Workshop notes: fitting an antibody Fv to a DUF5348 domain

The target is a bacterial DUF5348 domain-containing protein, and the binder is an antibody Fv with a heavy and a light chain. The site sets a mixed chemical problem. Acidic E12, D15 and E54 invite positive charge, while aromatic Y10, Y52, F57 and Y64 offer flat, greasy surface. Between them runs a loop, V59 to Q65, where G60 and G63 have no side chains to grip and S62 offers only a small polar one. A binder has to satisfy charge, aromatic surface and bare loop together.

No Fv described here has been made or tested; structures and binding effects alike are computed predictions.

Binder residues carry the prefix H: (heavy) or L: (light), and residues without a prefix belong to the target. Numbering simply runs along each chain as shown. Each candidate is compared with the parent sequence, meaning the best design so far.

Target sequence: MSKVVSQIRYDELSDRMVLDGRDLHCGDCFEVLVCNGLNGSRPEWIETRIEYGEVWFLVGLSGYQISGLFARW
Starting Fv, the first parent sequence: VH: QVQLVQSGAEVKKPGASVKVSCKASGYTFTNYSITWVRQAPGQGLEWMGWITPKRGRTNYAQRLQGRVTMTTDTSTSTAYMELRSLRSDDTAVYYCARRDGSITTGNPAGLVPWGQGTLVTVSS VL: DIQMTQSPSSLSASVGDRVTITCRASQSIGDVLNWYQQKPGKAPKLLISAASYLQSGVPSRFSGSGSGTDFTLTISSLQPDDFATYYCQQFDNGISTFGQGTKLEIK

A model of the two together, with the target as the first chain:
């Protein structure tokens, strides 16, 4: 069964990133679709973990805006 | 253009307090955190803490806990850092800087831009 | 807190030299490391974010590499304008630490 792909978004009311209609929490793991630049524009699915500190961030993916990334569980 | 402009130099006696202002322009103030960094004469950079203006969340360096307060006034797009119970070793240039990477987009990066710095001298 | 140790603490080099400055973290920080340049009397200037991403307007002779605990700033051909002190900075889930700095003097 294919994983559901949706875009991560910021929800003002909860102050959380949201994926597939669900609030994200620290330690949640999922895949995001990113272009790493080394192979031009070819996108790859990369496993990552979201954390919350000063702002929300994805471990190992410091160069990317989170809001708007395509992601899947 | 994104700018941070700080208040002028201050001379204080031990035991006093100082409040440094940092006025932001050229961007949506509430979407970015402000970091405060100080530098004693001839020394390196010391992280003091950050504030997120939208919700007033703060985090302070452990060694400054209890003496520092960071606030914002969103109506004037201004961040403030207050340091109380000043000691001679608090003599430093105090910088504000904006964290690149907005609260709404996530994934913070480096500090850009920086304010021009505010010299605070603590002497008897 | 994570401690950041830079080496060397100071160095002298000639125009045209390749210069390497290193920064070591006391524990793994992934790629969440920034490099700054500071000239006397000025605020620091961001050079590199996320270990290797060159900030807009920074000359291409600057590059960064590394991940985990060991990070390097390289100036491929030193210019007179590069006289400055260089700082690395890590940040984590709320706390940030600067290295102690590396003073680069031009012969």
């Amino acid at each position: 069964m294919s994983k559901v792909v949706s875009q991560i978004r910021y929800d003002e009311l909860s102050d959380r990133m949201v994926l597939d209609g669900r609030d994200l929490h620290c330690g949640d793991c999922f895949e995001v679709l990113v272009c790493n630049g080394l192979n031009g524009s070819r996108p790859e699915w990369i496993e990552t973990r979201i954390e919350y500190g000063e702002v929300w961030f994805l471990v190992g993916l410091s160069g990317y805006q989170i809001s708007g990334l395509f992601a899947r569980w | 253009q994104v700018q941070l402009v700080q208040s002028g130099a201050e001379v204080k006696k031990p035991g006093a307090s100082v409040k440094v202002s940092c006025k932001a322009s050229g961007y949506t103030f509430t979407n970015y955190s402000i970091t405060w960094v100080r530098q004693a004469p001839g020394q390196g950079l010391e992280w003091m803490g950050w504030i997120t203006p939208k919700r007033g969340r703060t985090n302070y360096a452990q060694r400054l806990q209890g003496r520092v307060t960071m606030t914002t006034d969103t109506s004037t797009s201004t961040a403030y850092m207050e340091l109380r119970s000043l000691r001679s070793d608090d003599t430093a240039v105090y910088y504000c800087a904006r964290r690149d990477g907005s609260i709404t987009t996530g994934n913070p990066a480096g500090l850009v831009p920086w304010g021009q710095g505010t010299l605070v001298t603590v002497s008897s | 807190d994570i401690q950041m140790t830079q080496s060397p603490s100071s160095l002298s080099a000639s125009v045209g030299d390749r210069v390497t400055i290193t920064c070591r973290a006391s524990q793994s920080i992934g790629d969440v490391l920034n490099w700054y340049q500071q000239k006397p009397g000025k605020a620091p200037k961001l050079l590199i974010s996320a270990a290797s991403y060159l900030q807009s307007g920074v000359p291409s002779r600057f590059s960064g590499s590394g991940s985990g605990t060991d990070f390097t700033l390289t100036i491929s051909s030193l210019q007179p304008d590069d006289f400055a002190t260089y700082y690395c900075q890590q940040f984590d889930n709320g706390i940030s630490t600067f290295g102690q700095g590396t003073k680069l003097e031009i012969k």

Problem: L:D31 in CDR-L1 hydrogen-bonds to S62, and L:N93 in CDR-L3 only grazes F57. What happens with the substitutions L:D31->S and L:N93->R together?

Solution: Predicted binding is unchanged, and the parent sequence stays. L:S31 still reaches S62, now through its backbone, while L:R93 finds no lasting partner. Keeping the link to S62 may be why little is lost.

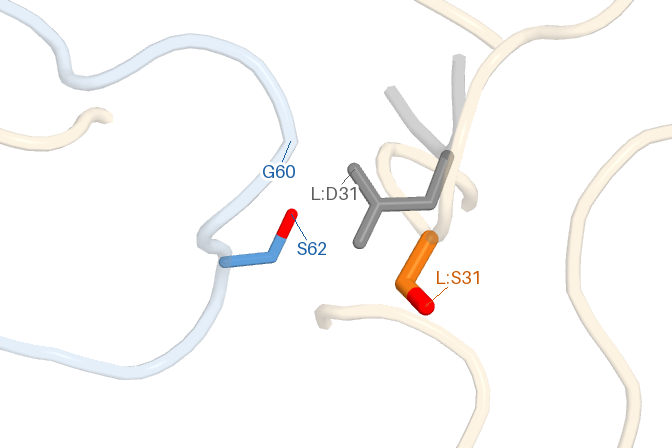
Close-up of L:D31->S beside target residues G60 and S62, with the old side chain gray, the new one orange and the target blue. Dashes in these pictures mark polar contacts in a single prediction; the text follows the consensus of the predictions, so the two can differ.

Problem: L:G94, also in CDR-L3, sits at the edge of G53 and E54. Does the single substitution L:G94->R put a useful positive charge near acidic E54?

Solution: This candidate is also predicted to bind about as well as its parent, which is kept. L:R94 settles on nothing in the target, although neighboring L:N93 gains a backbone-to-backbone hydrogen bond with E54. Opposite charge nearby is evidently no guarantee of a salt bridge.

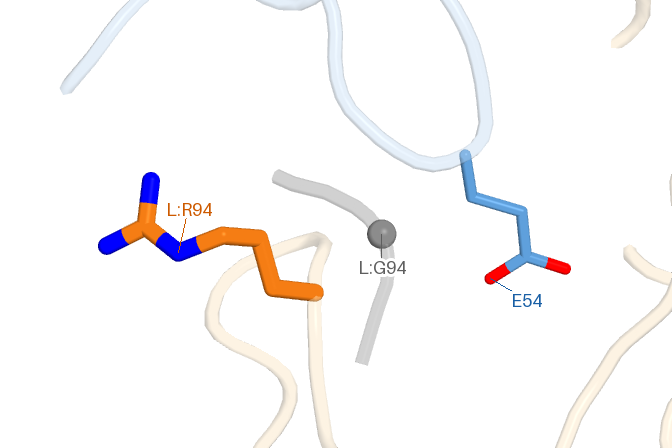
Close-up of L:G94->R, with target residue E54 drawn.

Problem: H:K54 in CDR-H2 forms a salt bridge with E12, and H:P108 in CDR-H3 lies against V55. Can H:K54->I and H:P108->T replace them?

Solution: The pair is expected to be a much weaker binder, so the parent sequence is retained. The model gives no dependable placement for either new residue. Isoleucine has no charge to offer E12, which may contribute, but the two effects cannot be separated.

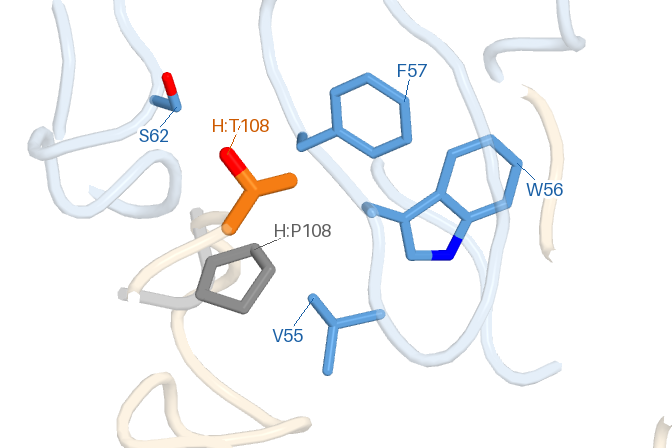
Close-up of H:P108->T, with target residues V55, W56, F57 and S62 drawn.

Problem: H:S102 in CDR-H3 comes only marginally near V55. Does it matter if H:S102->G removes its small polar side chain?

Solution: Predicted binding is reduced, and the substitution is dropped. The complex is no longer modelled reliably, so there are no new contacts to read. The slight contact with V55 does not explain the loss.

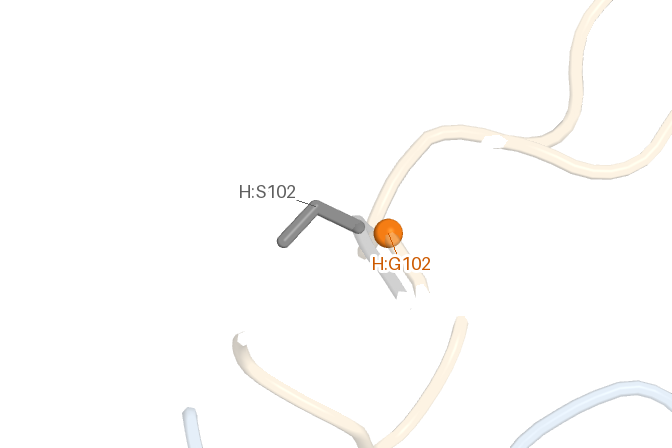
Close-up of H:S102->G, where no target residue is close enough to be drawn.

Problem: H:T104 in CDR-H3 touches Y10 and makes a backbone hydrogen bond to S67. Next to it, H:T105 touches Q65 and pairs backbone to backbone with I66 and S67. How does this stretch take H:T104->Y and H:T105->N?

Solution: This is a far poorer predicted binder, and the parent sequence stands. Neither new side chain has a trustworthy position. Tyrosine is much larger than threonine and may crowd the contact with Y10, though asparagine could share the blame.

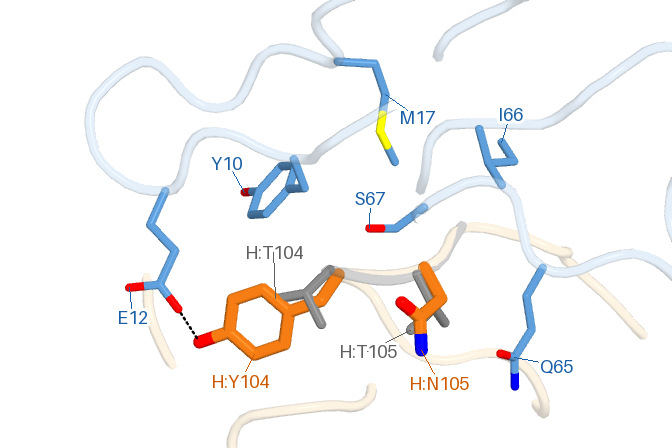
Close-up of H:T105->N and H:T104->Y, with target residues Y10, E12, M17, Q65, I66 and S67 drawn.

Problem: H:R99 in CDR-H3 lies against E54 and forms a salt bridge with it. H:N107, further along the loop, touches F57, Y64 and I66, hydrogen-bonds to the backbone of L58, L61 and Y64, and pairs backbone to backbone with W56. What follows from H:R99->N and H:N107->R?

Solution: Predicted binding falls sharply, and the parent sequence is kept. No credible arrangement emerges for the new residues. Neutral asparagine cannot form the salt bridge with E54, a likely part of the cost, but the bulkier charged residue at 107 is tested in the same step.

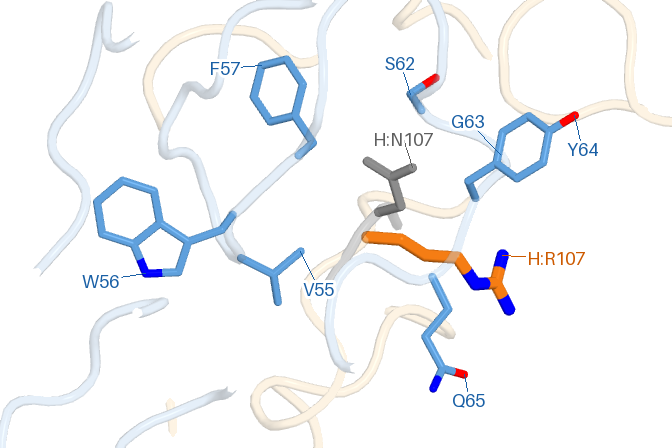
Close-up of H:N107->R, with target residues V55, W56, F57, S62, G63, Y64 and Q65 drawn.

Problem: The same asparagine, H:N107, can instead become greasy. With its many polar links and those of H:T105 to Q65, I66 and S67 at stake, what do H:T105->N and H:N107->L do?

Solution: The candidate is expected to be a much weaker binder and is set aside. Again the model cannot place the new residues with any assurance. Leucine cannot replace asparagine's side-chain hydrogen bonds, which may matter here, yet H:T105->N is present too.

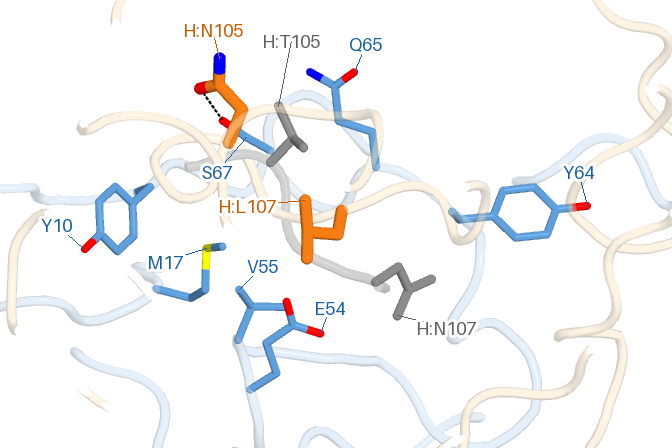
Close-up of H:N107->L and H:T105->N, with target residues Y10, M17, E54, V55, Y64, Q65 and S67 drawn.

Problem: L:V32 in CDR-L1 only skims S62. Is there anything to gain from trimming it with L:V32->A?

Solution: Yes: this single substitution is predicted to bind better, and it becomes the new parent sequence. L:A32 itself still only skims S62. The changes are around it: L:D31 now touches G60 and hydrogen-bonds to the backbone of S62, and H:R99 reaches V55, while H:P108 lets go of V55. The smaller side chain may give its neighbors room to adjust.

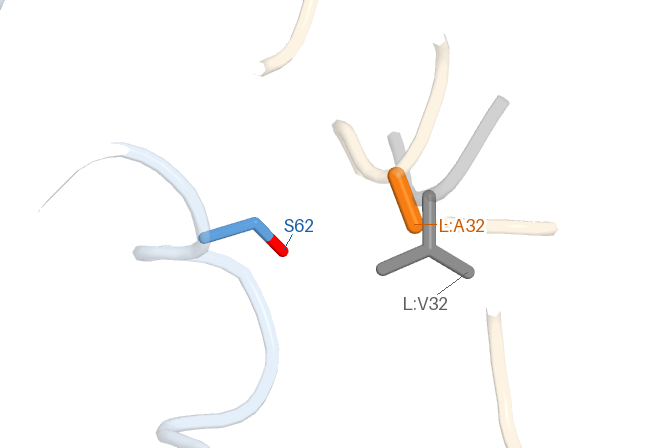
Close-up of L:V32->A, with target residue S62 drawn.

Problem: In CDR-L2, L:A50 rests on S62, while L:Y53 touches G63 and hydrogen-bonds to Y64. Can L:A50->V and L:Y53->W give a larger greasy surface here?

Solution: Predicted binding is greatly reduced, so the parent sequence remains. L:V50 moves its contact to G63, and L:W53 holds nothing steadily. L:D31 loses its packing against G60 and S62, and L:F91 also leaves S62. The added bulk probably fits this stretch of loop poorly, though which residue does the harm is unresolved.

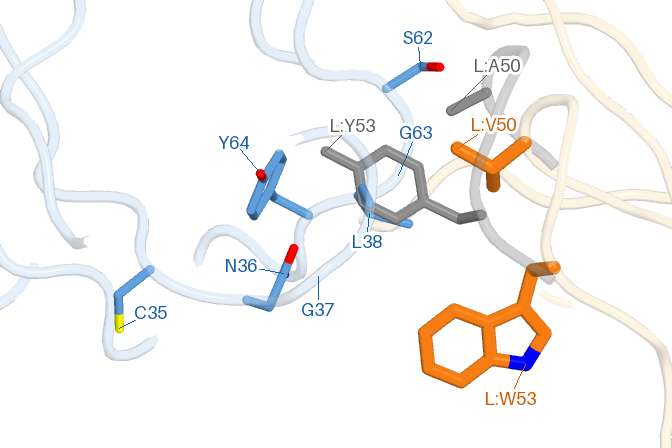
Close-up of L:Y53->W and L:A50->V, with target residues C35, N36, G37, L38, S62, G63 and Y64 drawn.

Problem: H:G106 in CDR-H3 lies at the fringe of M17, V55, W56, Y64, Q65 and I66, and L:S96 in CDR-L3 has no lasting target contact. What do H:G106->P and L:S96->R add?

Solution: Together they make a better predicted binder, and both carry forward in the new parent sequence. H:P106 lies against V55, and L:R96 forms a salt bridge with E54, a sensible match of opposite charges. The whole pose also shifts: H:W50 gains G53, H:T52 gains E54 and H:T104 gains E12, while H:K54 gives up its salt bridge with E12. The gain belongs to the pair.

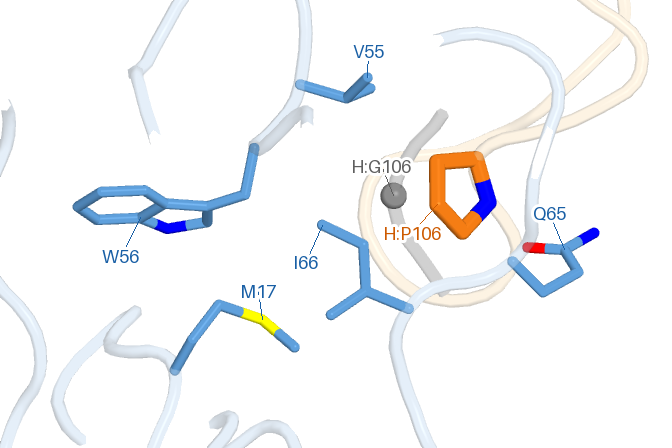
Close-up of H:G106->P, with target residues M17, V55, W56, Q65 and I66 drawn.

Problem: H:T52 in CDR-H2 touches E54. L:D92 in CDR-L3 touches G60 and S62, hydrogen-bonding to S62 and to the backbone of both. Are H:T52->V and L:D92->P tolerated?

Solution: The candidate is predicted to bind worse, and the parent sequence holds. H:V52 keeps its contact with E54, but L:P92 merely brushes F57. Proline cannot supply aspartate's polar side-chain bonds, so L:D92 is the likelier source of the loss, though not a proven one.

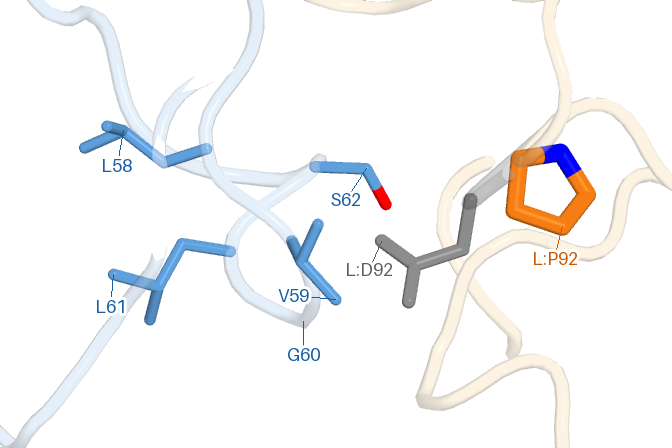
Close-up of L:D92->P, with target residues L58, V59, G60, L61 and S62 drawn.

Problem: In the shifted pose, H:N107 hydrogen-bonds to the backbone of S62 and Y64, touches G63 and makes a backbone hydrogen bond to Q65. L:D31 now only grazes G63 and Y64. How do H:N107->L and L:D31->N fare?

Solution: The pair is expected to be a stronger binder and becomes the parent sequence. H:L107 covers G63, Y64 and Q65, and L:N31 settles against G63 and Y64. Greasy contact with Y64 may repay the lost hydrogen bonds. The same leucine appeared earlier in a losing pair, so its partner and the surrounding pose probably matter.

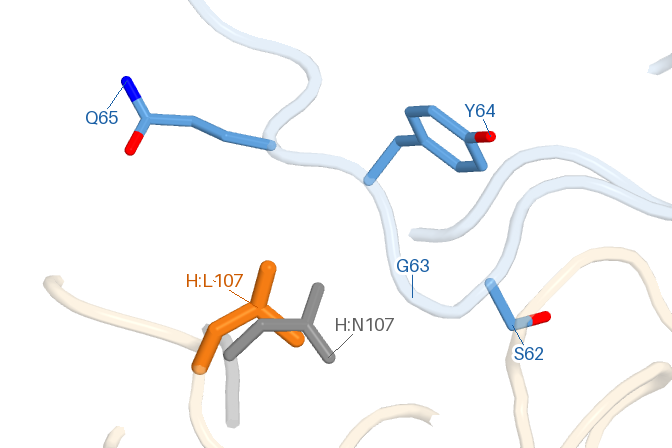
Close-up of H:N107->L, with target residues S62, G63, Y64 and Q65 drawn.

Problem: H:W50 in CDR-H2 covers G53 and E54. H:R57 touches Y52 and hydrogen-bonds to the backbone of Y52 and G53. Would H:W50->R and H:R57->K serve as well?

Solution: They make a far poorer predicted binder, and neither is adopted. H:R50 hydrogen-bonds to the backbone of G53 and still meets E54, and H:K57 stays on Y52. However, H:S33 and H:T52 lose their packing against E54, and H:T104 leaves E12. Loss of tryptophan's broad aromatic surface is a plausible cause.

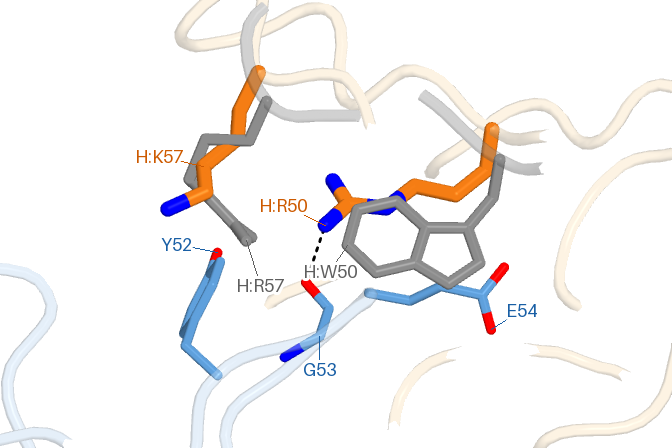
Close-up of H:W50->R and H:R57->K, with target residues Y52, G53 and E54 drawn.

Problem: H:R99 touches E54 and V55 and holds a salt bridge with E54, while H:T104 touches Y10 and E12. Can greasy side chains do these jobs, through H:R99->L and H:T104->L?

Solution: Predicted binding is reduced, and the parent sequence stays. H:L99 still touches E54 and H:L104 still touches E12, but the salt bridge and the contact with Y10 are gone. An uncharged leucine is a poor substitute for arginine beside an acid, which may account for part of the drop.

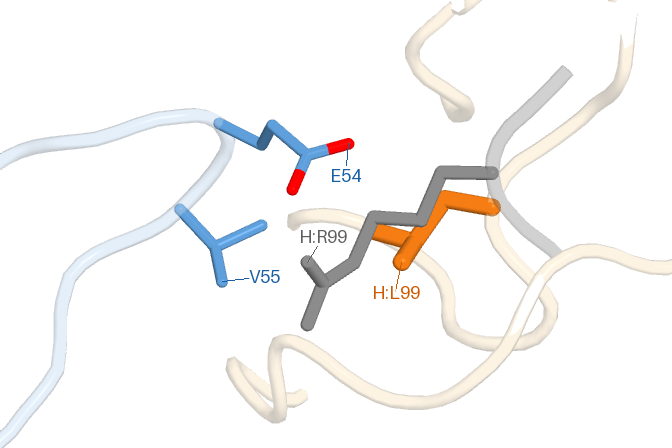
Close-up of H:R99->L, with target residues E54 and V55 drawn.

Problem: L:I29 in CDR-L1 comes just within reach of G60, and L:R96 holds its salt bridge with E54. What is the price of L:I29->V and L:R96->S?

Solution: A high one: the candidate is expected to be a much weaker binder and is rejected. L:V29 sits much as isoleucine did, but L:S96 touches nothing. The lost salt bridge is the likelier reason, although the two changes are not separated.

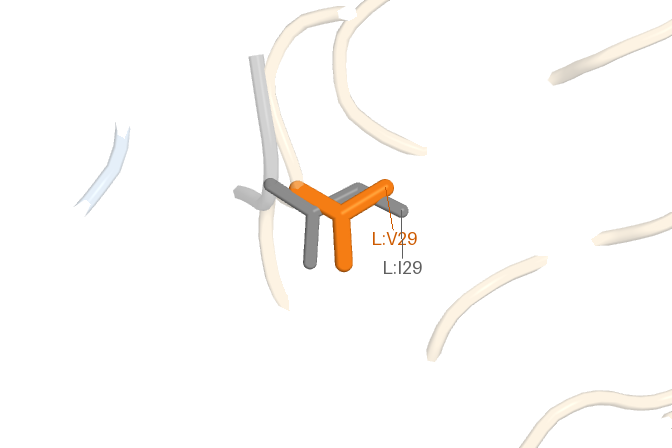
Close-up of L:I29->V, where no target residue is close enough to be drawn.

Problem: H:T35 in CDR-H1 is only marginally near E54, while H:R57 keeps its contacts with Y52 and G53. Can H:T35->N make up for H:R57->S?

Solution: Predicted binding is essentially the same, so the parent sequence is not replaced. H:N35 hydrogen-bonds to E54, and H:S57 touches nothing steadily. H:R55 moves in, touching Y52 and hydrogen-bonding to the backbone of G53. These new contacts may offset the lost ones.

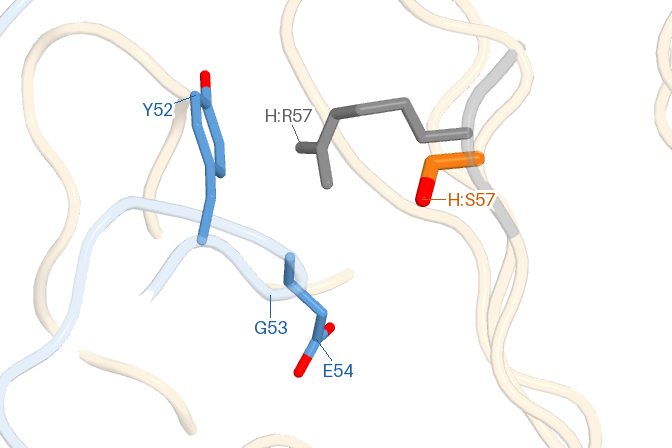
Close-up of H:R57->S, with target residues Y52, G53 and E54 drawn.

Problem: L:G30 in CDR-L1 barely approaches G60. Does L:G30->M help by adding a long, greasy side chain?

Solution: No real change is predicted, and the parent sequence is kept. L:M30 does touch N36, L61 and Y64, and L:S67 reaches L38. The contacts do not show why this extra surface brings no gain.

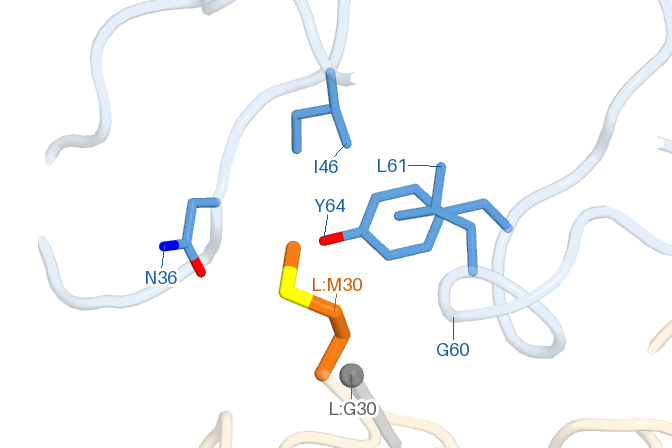
Close-up of L:G30->M, with target residues N36, I46, G60, L61 and Y64 drawn.

The overall best is therefore the candidate that introduced H:N107->L and L:D31->N, on top of L:V32->A, H:G106->P and L:S96->R. It is predicted to bind far better than the starting Fv.

Final Fv sequence: VH: QVQLVQSGAEVKKPGASVKVSCKASGYTFTNYSITWVRQAPGQGLEWMGWITPKRGRTNYAQRLQGRVTMTTDTSTSTAYMELRSLRSDDTAVYYCARRDGSITTPLPAGLVPWGQGTLVTVSS VL: DIQMTQSPSSLSASVGDRVTITCRASQSIGNALNWYQQKPGKAPKLLISAASYLQSGVPSRFSGSGSGTDFTLTISSLQPDDFATYYCQQFDNGIRTFGQGTKLEIK

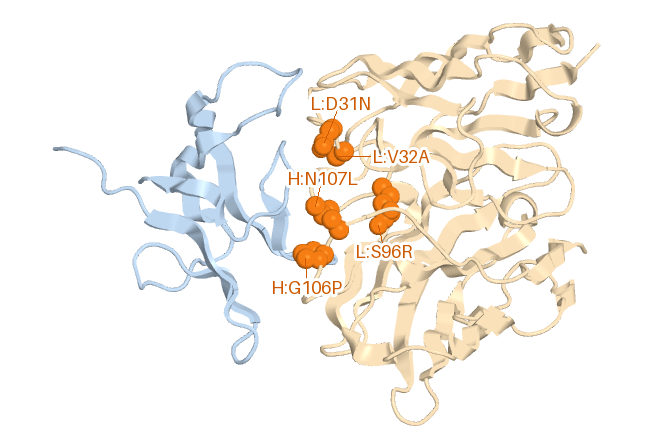
The whole final complex, with the target pale blue, the binder pale orange and the side chains that differ from the start shown as orange spheres.

What does this target want from a binder? Above all, the predictions favor answering E54 with positive charge from both chains. H:R99 and L:R96 each form a salt bridge with it, and every candidate that removes either one is predicted to bind worse, though always with a second change present. Placement matters as much as charge, since arginine at L:94 finds no partner. Beside this acid, H:W50 is best kept as a broad aromatic; its replacement by arginine comes with a large predicted loss, again in a pair.

Along the loop from G60 to Q65, the predictions favor a close fit. A small residue at L:32 is the one gain isolated to a single substitution. L:D92 is worth keeping for its polar links to G60 and S62, and L:A50 and L:Y53 are best not enlarged together. At H:107, leucine suits the later pose, but not the earlier one alongside H:T105->N.

In CDR-H3, proline at H:106 belongs to a winning pair. H:S102 is best left alone, as its change to glycine loses by itself. Caution is also advised at H:T104, H:T105 and H:P108, where every substitution tried belongs to a losing pair. By contrast, L:G30 and L:G94 tolerate change without predicted benefit, and H:R57 appears replaceable when H:T35 becomes asparagine.